The binder, a nanobody, covered a mostly stranded face of its target, the putative HTH-type transcriptional regulator YtcD. Two target strands and the acidic loop between them formed the centre of this surface, and a basic loop and parts of several helices formed its edges. Polar and charged side chains dominated, with a few nonpolar patches among them. All structures described here were modelled, and every stated effect on binding came from a computed interface score rather than an experiment. Both chains are numbered sequentially from their first residue.

Target sequence: MSSRIRSRWSDKGLYFYLPVVGSYLNVSAMILTEGKTKQIDCIDQILPIRDALDVISGKWKVLILTSIMRDNRRFTEIQRSIPKINPKVLAKELKDMEEHQLIQRIVHEDNLGLIEYVATDYSRSLKNVMMELHNWGVNHRKQLLGK
Starting nanobody sequence: EVQLQASGGGLVQAGGSLRLSCAASGRTYSILAMAWFRQAPGKEREFVTAIYWSKGRTSYTDSVKGRFTISRDNAKNTVYLEMNSLKPEDTAVYYCATALATNGRTRTVTKESYYWGQGTQVTVSS

Predicted starting complex, target first:
Amino acid sequence: MSSRIRSRWSDKGLYFYLPVVGSYLNVSAMILTEGKTKQIDCIDQILPIRDALDVISGKWKVLILTSIMRDNRRFTEIQRSIPKINPKVLAKELKDMEEHQLIQRIVHEDNLGLIEYVATDYSRSLKNVMMELHNWGVNHRKQLLGK
Amino acid sequence: EVQLQASGGGLVQAGGSLRLSCAASGRTYSILAMAWFRQAPGKEREFVTAIYWSKGRTSYTDSVKGRFTISRDNAKNTVYLEMNSLKPEDTAVYYCATALATNGRTRTVTKESYYWGQGTQVTVSS
Repeated sequence: MSSRIRSRWSDKGLYFYLPVVGSYLNVSAMILTEGKTKQIDCIDQILPIRDALDVISGKWKVLILTSIMRDNRRFTEIQRSIPKINPKVLAKELKDMEEHQLIQRIVHEDNLGLIEYVATDYSRSLKNVMMELHNWGVNHRKQLLGK
Repeated sequence: EVQLQASGGGLVQAGGSLRLSCAASGRTYSILAMAWFRQAPGKEREFVTAIYWSKGRTSYTDSVKGRFTISRDNAKNTVYLEMNSLKPEDTAVYYCATALATNGRTRTVTKESYYWGQGTQVTVSS
């Protein structure tokens, strides 16, 4: 029996509802429009969520970013901080994260070519998102493990 | 944006000691390295010493090796320059400087990449 997210069409568009303490919360922002814009309004609500997931999705990116934000700036420090990540995967993820502007690779020519990875201002704007994901994950685990 | 506040300058006699400090505030997570530069009257600014945020490696110009020591306090985002066995030729305005990460792709950091704070005067009399 699924009670997670419900959706409902109305003359104002598609609405999404989340279960909250014995009731449902409408999380859609809808503009009073003609029925022909219902599907477009739904897409406008869903696509930004997907875009955020595309940036931070995957097994490793949140862990890597968290490690870098805790001042693990060298490749070997980051690798050591994340159980079971191999160096080939870490190198691939770091390159992808740089391309998405989550981190910046620094080459110190005045210090033997030392290479560091630092979080960008853009990626630091994700702290609240990661906190909410953490909070939801804790509650979800309690539900699965039999609260 | 990072703001730098240098202090600790003054007048000492040759052979004396001074301790300069530089506190950083603002976007301190973007700090890659901090350095001291100095400028004597009528001369170009010159590199004195740097400390890199990763692993705390240090670098010194030859004329101050063995006499000057740079250190940092991670909790305060502050660097110190301990200057011993001061000579009249150490007389200069000392500038705290920092190299910062940007939001671009791969960044190469050189001595020309530093942002300079306000200076503090050090005068060594003979």

Each variant carried two mutations on the incumbent, which was replaced only when a variant was predicted to be better.

The first variant combined R27L in CDR1 with T108W in CDR3. Arg27 had formed a salt bridge with target Asp121, and Thr108 had rested against target Glu109. The R27L/T108W variant looked like a worse binder than the incumbent, by prediction. Neither new side chain was placed reliably. Leucine has no charge to offer Asp121, which may have contributed.

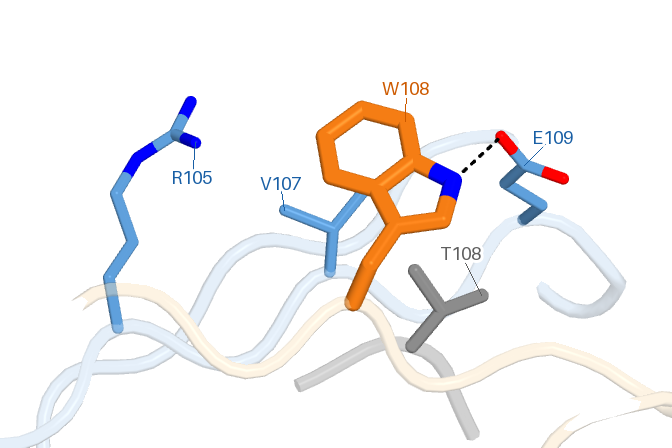
T108W near target Arg105, Val107 and Glu109, with the old side chain in gray, the new one in orange and the target in blue. Dashes in these pictures mark polar contacts in a single prediction; the text follows the consensus of the predictions, so the two can differ.

The next variant paired R27K with A101L in CDR3. Arg27 again began in its salt bridge with target Asp121, while Ala101 made only slight contact with target Gln104 and Val118. Predicted affinity for the target decreased relative to the incumbent. No dependable contacts were modelled for Lys27 or Leu101. Lysine keeps the positive charge, so charge alone did not account for the result; the bulkier Leu101 may have fitted poorly.

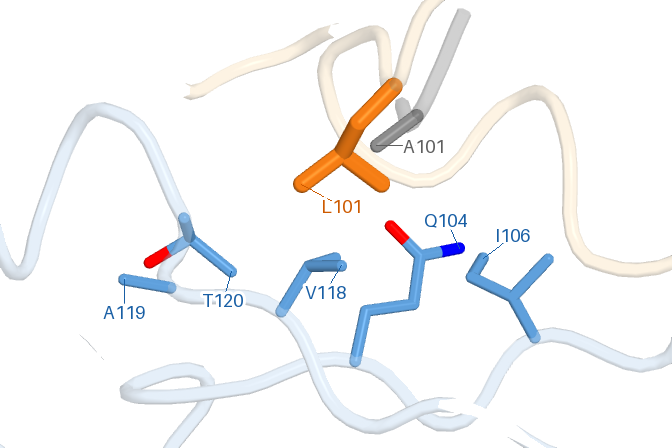
A101L beside target Gln104, Ile106, Val118, Ala119 and Thr120.

S54D in CDR2 was then tested with G104N in CDR3. Ser54 had hydrogen-bonded to target Glu116 through both its backbone and its side chain, and the backbone of Gly104 had hydrogen-bonded to target Gln104. The S54D/G104N variant was scored, and the verdict was a predicted loss. The model gave no trustworthy position for either replacement. Aspartate probably suited this site badly, because it set a negative charge near that of Glu116.

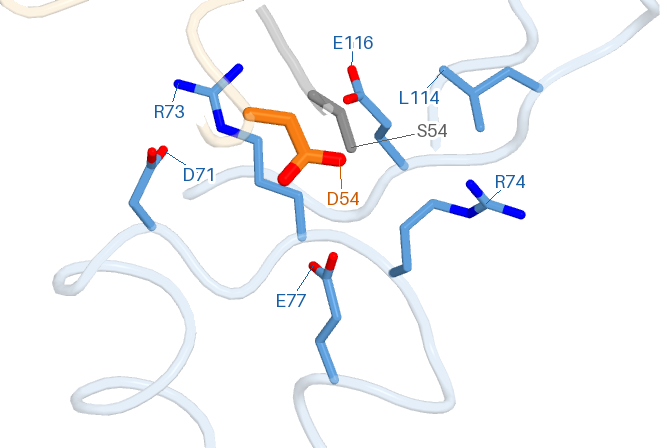
S54D among target Asp71, Arg73, Arg74, Glu77, Leu114 and Glu116.

S54L was combined with T106S. Ser54 still held its hydrogen bonds to target Glu116, and Thr106 in CDR3 hydrogen-bonded to target Glu98 through backbone and side chain. This variant looked like a worse binder than the incumbent in the prediction. The contacts of Leu54 and Ser106 remained unresolved. Serine retains a hydroxyl, whereas leucine's side chain cannot hydrogen-bond to Glu116; that may have mattered, although the pair was not separated.

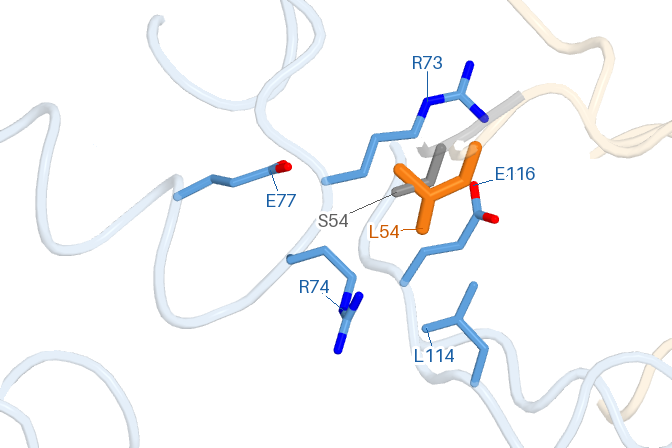
S54L with target Arg73, Arg74, Glu77, Leu114 and Glu116.

The following variant carried L32Y in CDR1 and Y52E in CDR2. Leu32 had packed on target Ile106. Tyr52 had packed on target His108, Asp110 and Asn111 and hydrogen-bonded to Asp110. Affinity was predicted to decrease against the incumbent. Neither new residue had a reliable modelled placement. Glu52 would have brought a negative charge towards Asp110, a plausible source of repulsion.

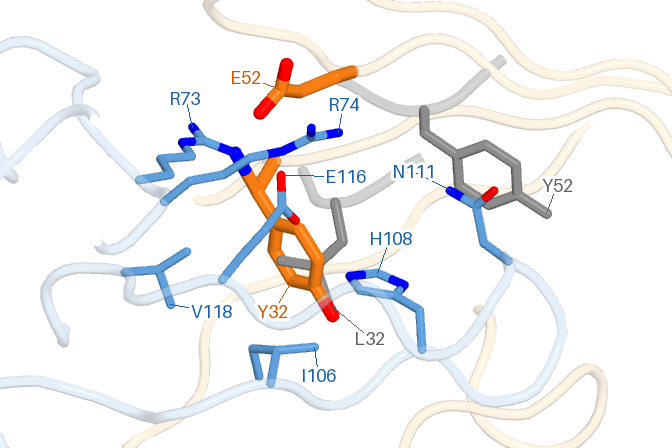
L32Y and Y52E with target Arg73, Arg74, Ile106, His108, Asn111, Glu116 and Val118.

V109H and T110R, neighbours in CDR3, were introduced together. Val109 had paired through its backbone with target Val107 and Glu109 while its side chain packed on target His108; Thr110 had packed on Glu109. The verdict on V109H/T110R was a predicted loss. The new contacts could not be assigned with confidence. Arg110 had a charge opposite to that of Glu109, so the contacts did not explain why the variant fared worse.

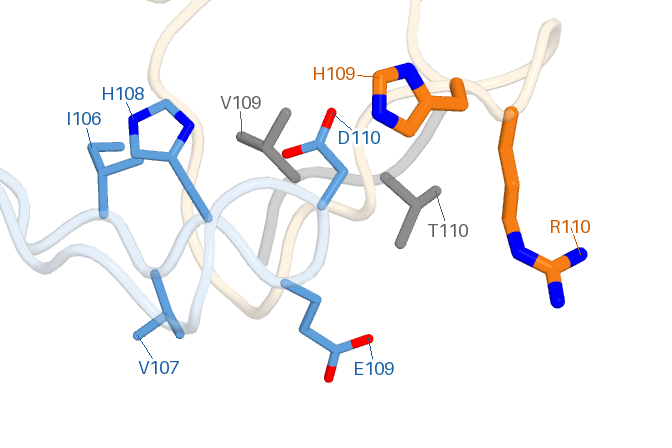
V109H and T110R, laid onto the earlier design's pose, near target Ile106, Val107, His108, Glu109 and Asp110.

I31T in CDR1 was joined to Y52M. The backbone of Ile31 had hydrogen-bonded to target Arg73, and Tyr52 had its packing and hydrogen bonds around target Asp110. The I31T/Y52M variant looked like a worse binder than the incumbent, again as a prediction. Thr31 and Met52 both lacked a settled pose. Methionine gave up tyrosine's ring and hydroxyl, but whether that or Thr31 mattered could not be determined.

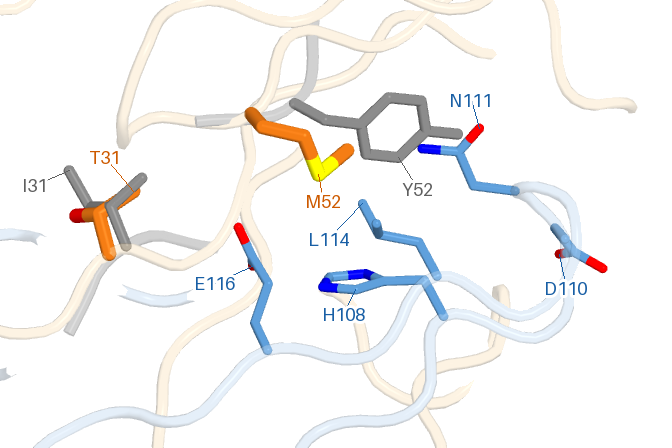
I31T and Y52M, with target His108, Asp110, Asn111, Leu114 and Glu116 drawn.

N103Y and R107V altered two CDR3 positions. The side chain of Asn103 had hydrogen-bonded to the backbone of target Asp121. Arg107 had packed on target Gln104 and Ile106 and paired through its backbone with target Arg105 and Val107. Computed affinity decreased with the incumbent as reference. Neither replacement settled into a credible set of contacts. Tyrosine is much larger than asparagine and may have crowded Asp121.

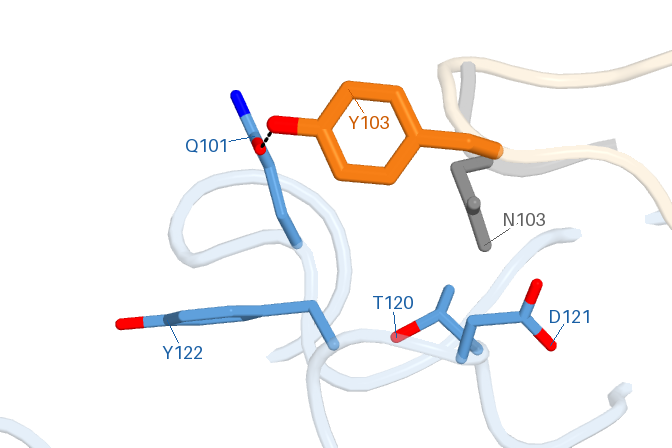
N103Y near target Gln101, Thr120, Asp121 and Tyr122.

R105N was tested with R107Q. Binder Arg105 had formed a salt bridge with target Glu99 and a backbone hydrogen bond to target Gln104; Arg107 held the packing and strand-like pairing already described. The R105N/R107Q variant was scored, and the verdict was a large predicted gain. It became the incumbent, with both mutations carried forward. Asn105 kept the backbone hydrogen bond but lost the salt bridge. Gln107 kept its backbone pairing and its packing on Ile106, and added a hydrogen bond to Gln104. The neutral, polar glutamine probably suited a site beside target Arg105 better than a second arginine, although the share of each mutation was unknown.

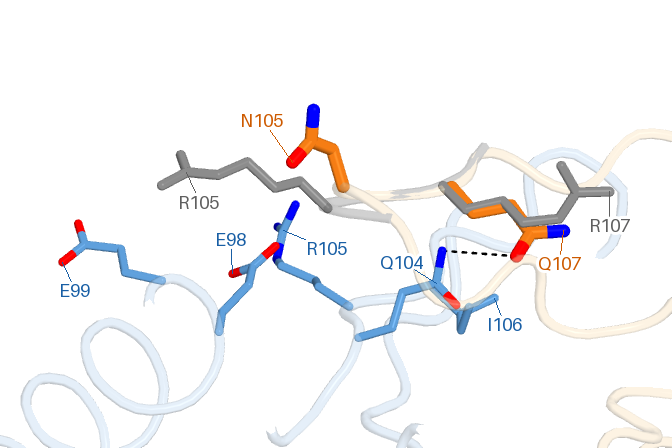
R105N and R107Q with target Glu98, Glu99, Gln104, Arg105 and Ile106.

On this new incumbent, G104T was combined with K111L, also in CDR3. Gly104 now only grazed target Gln104, and Lys111 lay at the margin of contact with target Asp110. The G104T/K111L variant looked like a far worse binder than the incumbent in the computed ranking. No reliable contacts emerged for either residue. Leucine removed a positive charge near Asp110, which may have contributed alongside the change at Gly104.

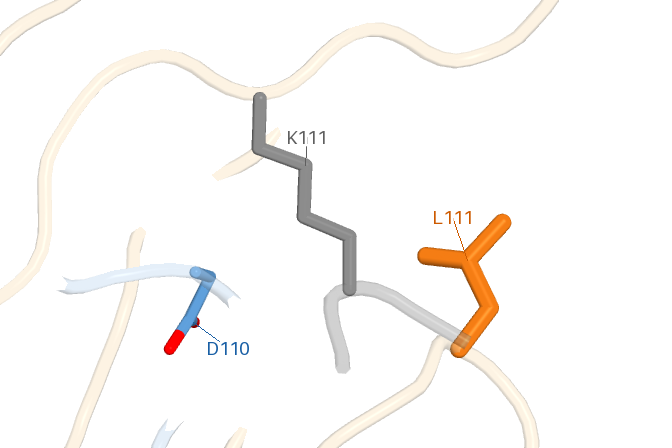
K111L, laid onto the earlier design's pose, near target Asp110.

A50K in CDR2 was paired with L100V in CDR3. Neither Ala50 nor Leu100 had a steady contact with the target. Predicted affinity increased over that of the incumbent, and both mutations were carried forward. Lys50 formed a salt bridge with target Asp110, while Val100 still made no steady contact. The new pairing of opposite charges was the likeliest reason, despite the loss of a salt bridge between binder Arg57 and target Glu77.

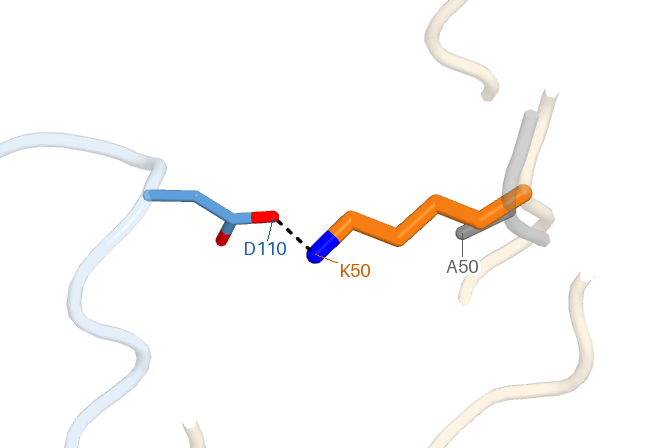
A50K beside target Asp110.

Y52L was next combined with G104P. Tyr52 now packed on target His108 and Leu114 and hydrogen-bonded to Asp110, and Gly104 still touched Gln104 only lightly. The verdict was a large predicted loss. Leu52 and Pro104 were not positioned with confidence. Proline stiffens the backbone, which may have disturbed CDR3, but Y52L could not be excluded as a cause.

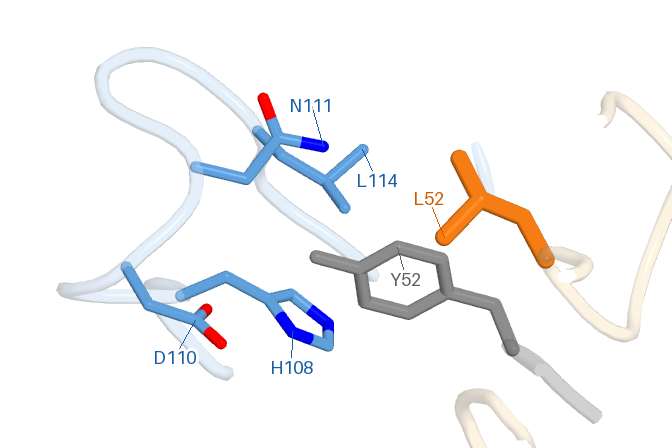
Y52L near target His108, Asp110, Asn111 and Leu114.

Y52Q was tested with the same G104P mutation. The residues replaced had the contacts just described: Tyr52 with His108, Leu114 and Asp110, and Gly104 faintly with Gln104. The Y52Q/G104P variant looked like a far worse binder than the incumbent, by prediction. Its new contacts were equally uncertain. Glutamine, unlike leucine, is polar, so the common proline was a reasonable suspect, though not a proven one.

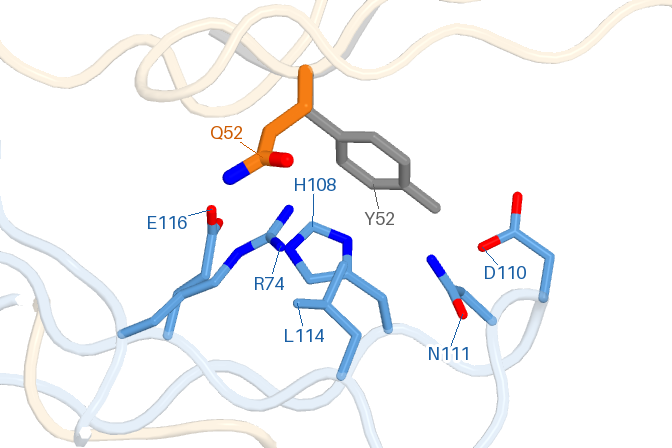
Y52Q, laid onto the earlier design's pose, with target Arg74, His108, Asp110, Asn111, Leu114 and Glu116.

R57Q in CDR2 was combined with G104D. Binder Arg57 had sat close to target Arg74, a pairing of like charges, and Gly104 had little contact with Gln104. Affinity was predicted to decrease relative to the incumbent. Gln57 hydrogen-bonded to Arg74, and the backbone of Asp104 hydrogen-bonded to Gln104. These local gains did not explain the poorer result, but Ser54 lost a hydrogen bond to the backbone of target Asp71 and Asn105 lost its own to Gln104.

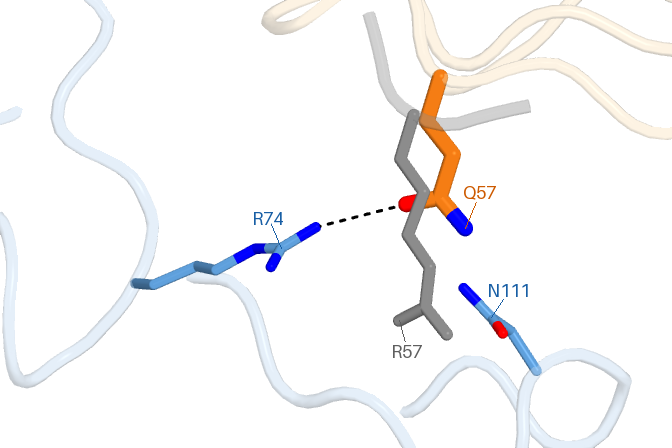
R57Q beside target Arg74 and Asn111.

Y52L returned, this time with K111R. Tyr52 still packed on target His108 and Leu114 and hydrogen-bonded to Asp110; Lys111 had no steady target contact. The Y52L/K111R variant was scored, and the verdict was a predicted gain. It became the incumbent, retaining both mutations. Leu52 kept only the packing on His108, Arg111 lightly touched Asp110, and Lys50 gained a hydrogen bond to target Asn111. The nonpolar leucine was evidently tolerated in the model, perhaps because Lys50 already engaged Asp110.

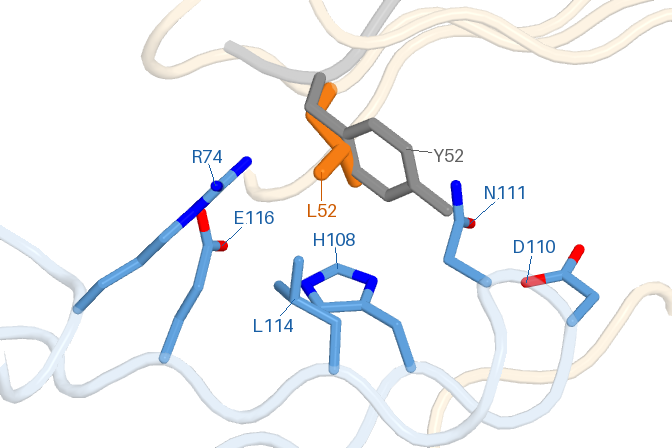
Y52L with target Arg74, His108, Asp110, Asn111, Leu114 and Glu116.

K55R in CDR2 was combined with Q107R, which restored the original arginine. Lys55 had packed on target Glu77; Gln107 had hydrogen-bonded to Gln104, packed on Ile106 and paired through its backbone with Arg105 and Val107. The K55R/Q107R variant looked like a far worse binder than the incumbent in the prediction. Arg55 gained a salt bridge with Glu77, but Arg107 lost the hydrogen bond to Gln104, and Ser54 lost those to Asp71. Returning a positive charge beside target Arg105 was a plausible cause.

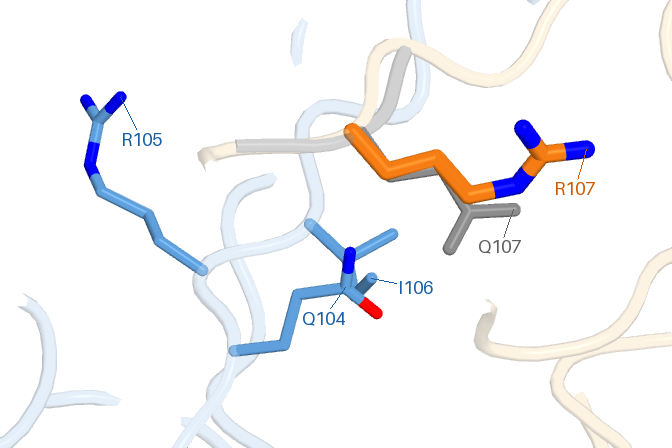
Q107R near target Gln104, Arg105 and Ile106.

The best design was therefore the incumbent that carried A50K, Y52L, L100V, R105N, R107Q and K111R. It was predicted to bind far better than the starting nanobody, with moderate confidence in its modelled interface. Whether it binds in reality was not tested.

Final nanobody sequence: EVQLQASGGGLVQAGGSLRLSCAASGRTYSILAMAWFRQAPGKEREFVTKILWSKGRTSYTDSVKGRFTISRDNAKNTVYLEMNSLKPEDTAVYYCATAVATNGNTQTVTRESYYWGQGTQVTVSS

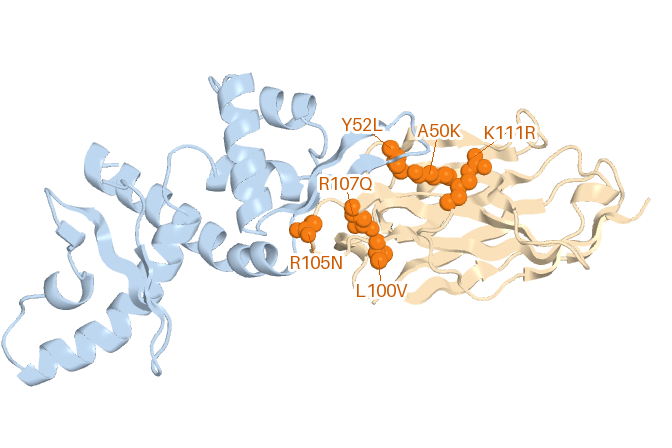
The whole final complex, with the target in pale blue, the binder in pale orange and the side chains that differ from the start as orange spheres.

Taken together, the predictions favored a binder that matched this target's alternating charges and kept its CDR3 backbone paired with the target strand. At position 107, a neutral, polar glutamine was preferred: it reached Gln104 without adding positive charge beside Arg105. Valine and a return to arginine both appeared in losing variants, though each had a partner mutation. Near Asp110, the predictions favored positive charge, most clearly as Lys50, and with less certainty as lysine or arginine at position 111. Position 52 accepted leucine against His108 once Lys50 was present, whereas glutamate there risked repulsion from Asp110.

Several original residues appeared worth keeping. Arg27 faced Asp121, and small, polar Ser54 hydrogen-bonded first to Glu116 and later to Asp71; neither aspartate nor leucine replaced it successfully. Asn103 also served Asp121, while Leu32 and Val109 supplied nonpolar packing on Ile106 and His108. Gly104 was best left alone, since asparagine, threonine, proline and aspartate all appeared only in losing variants. Because mutations were always made in pairs, these preferences remain provisional. The predictions also warned against judging a mutation by one new contact: Gln57 and Arg55 each gained one with the target, yet their variants ranked lower.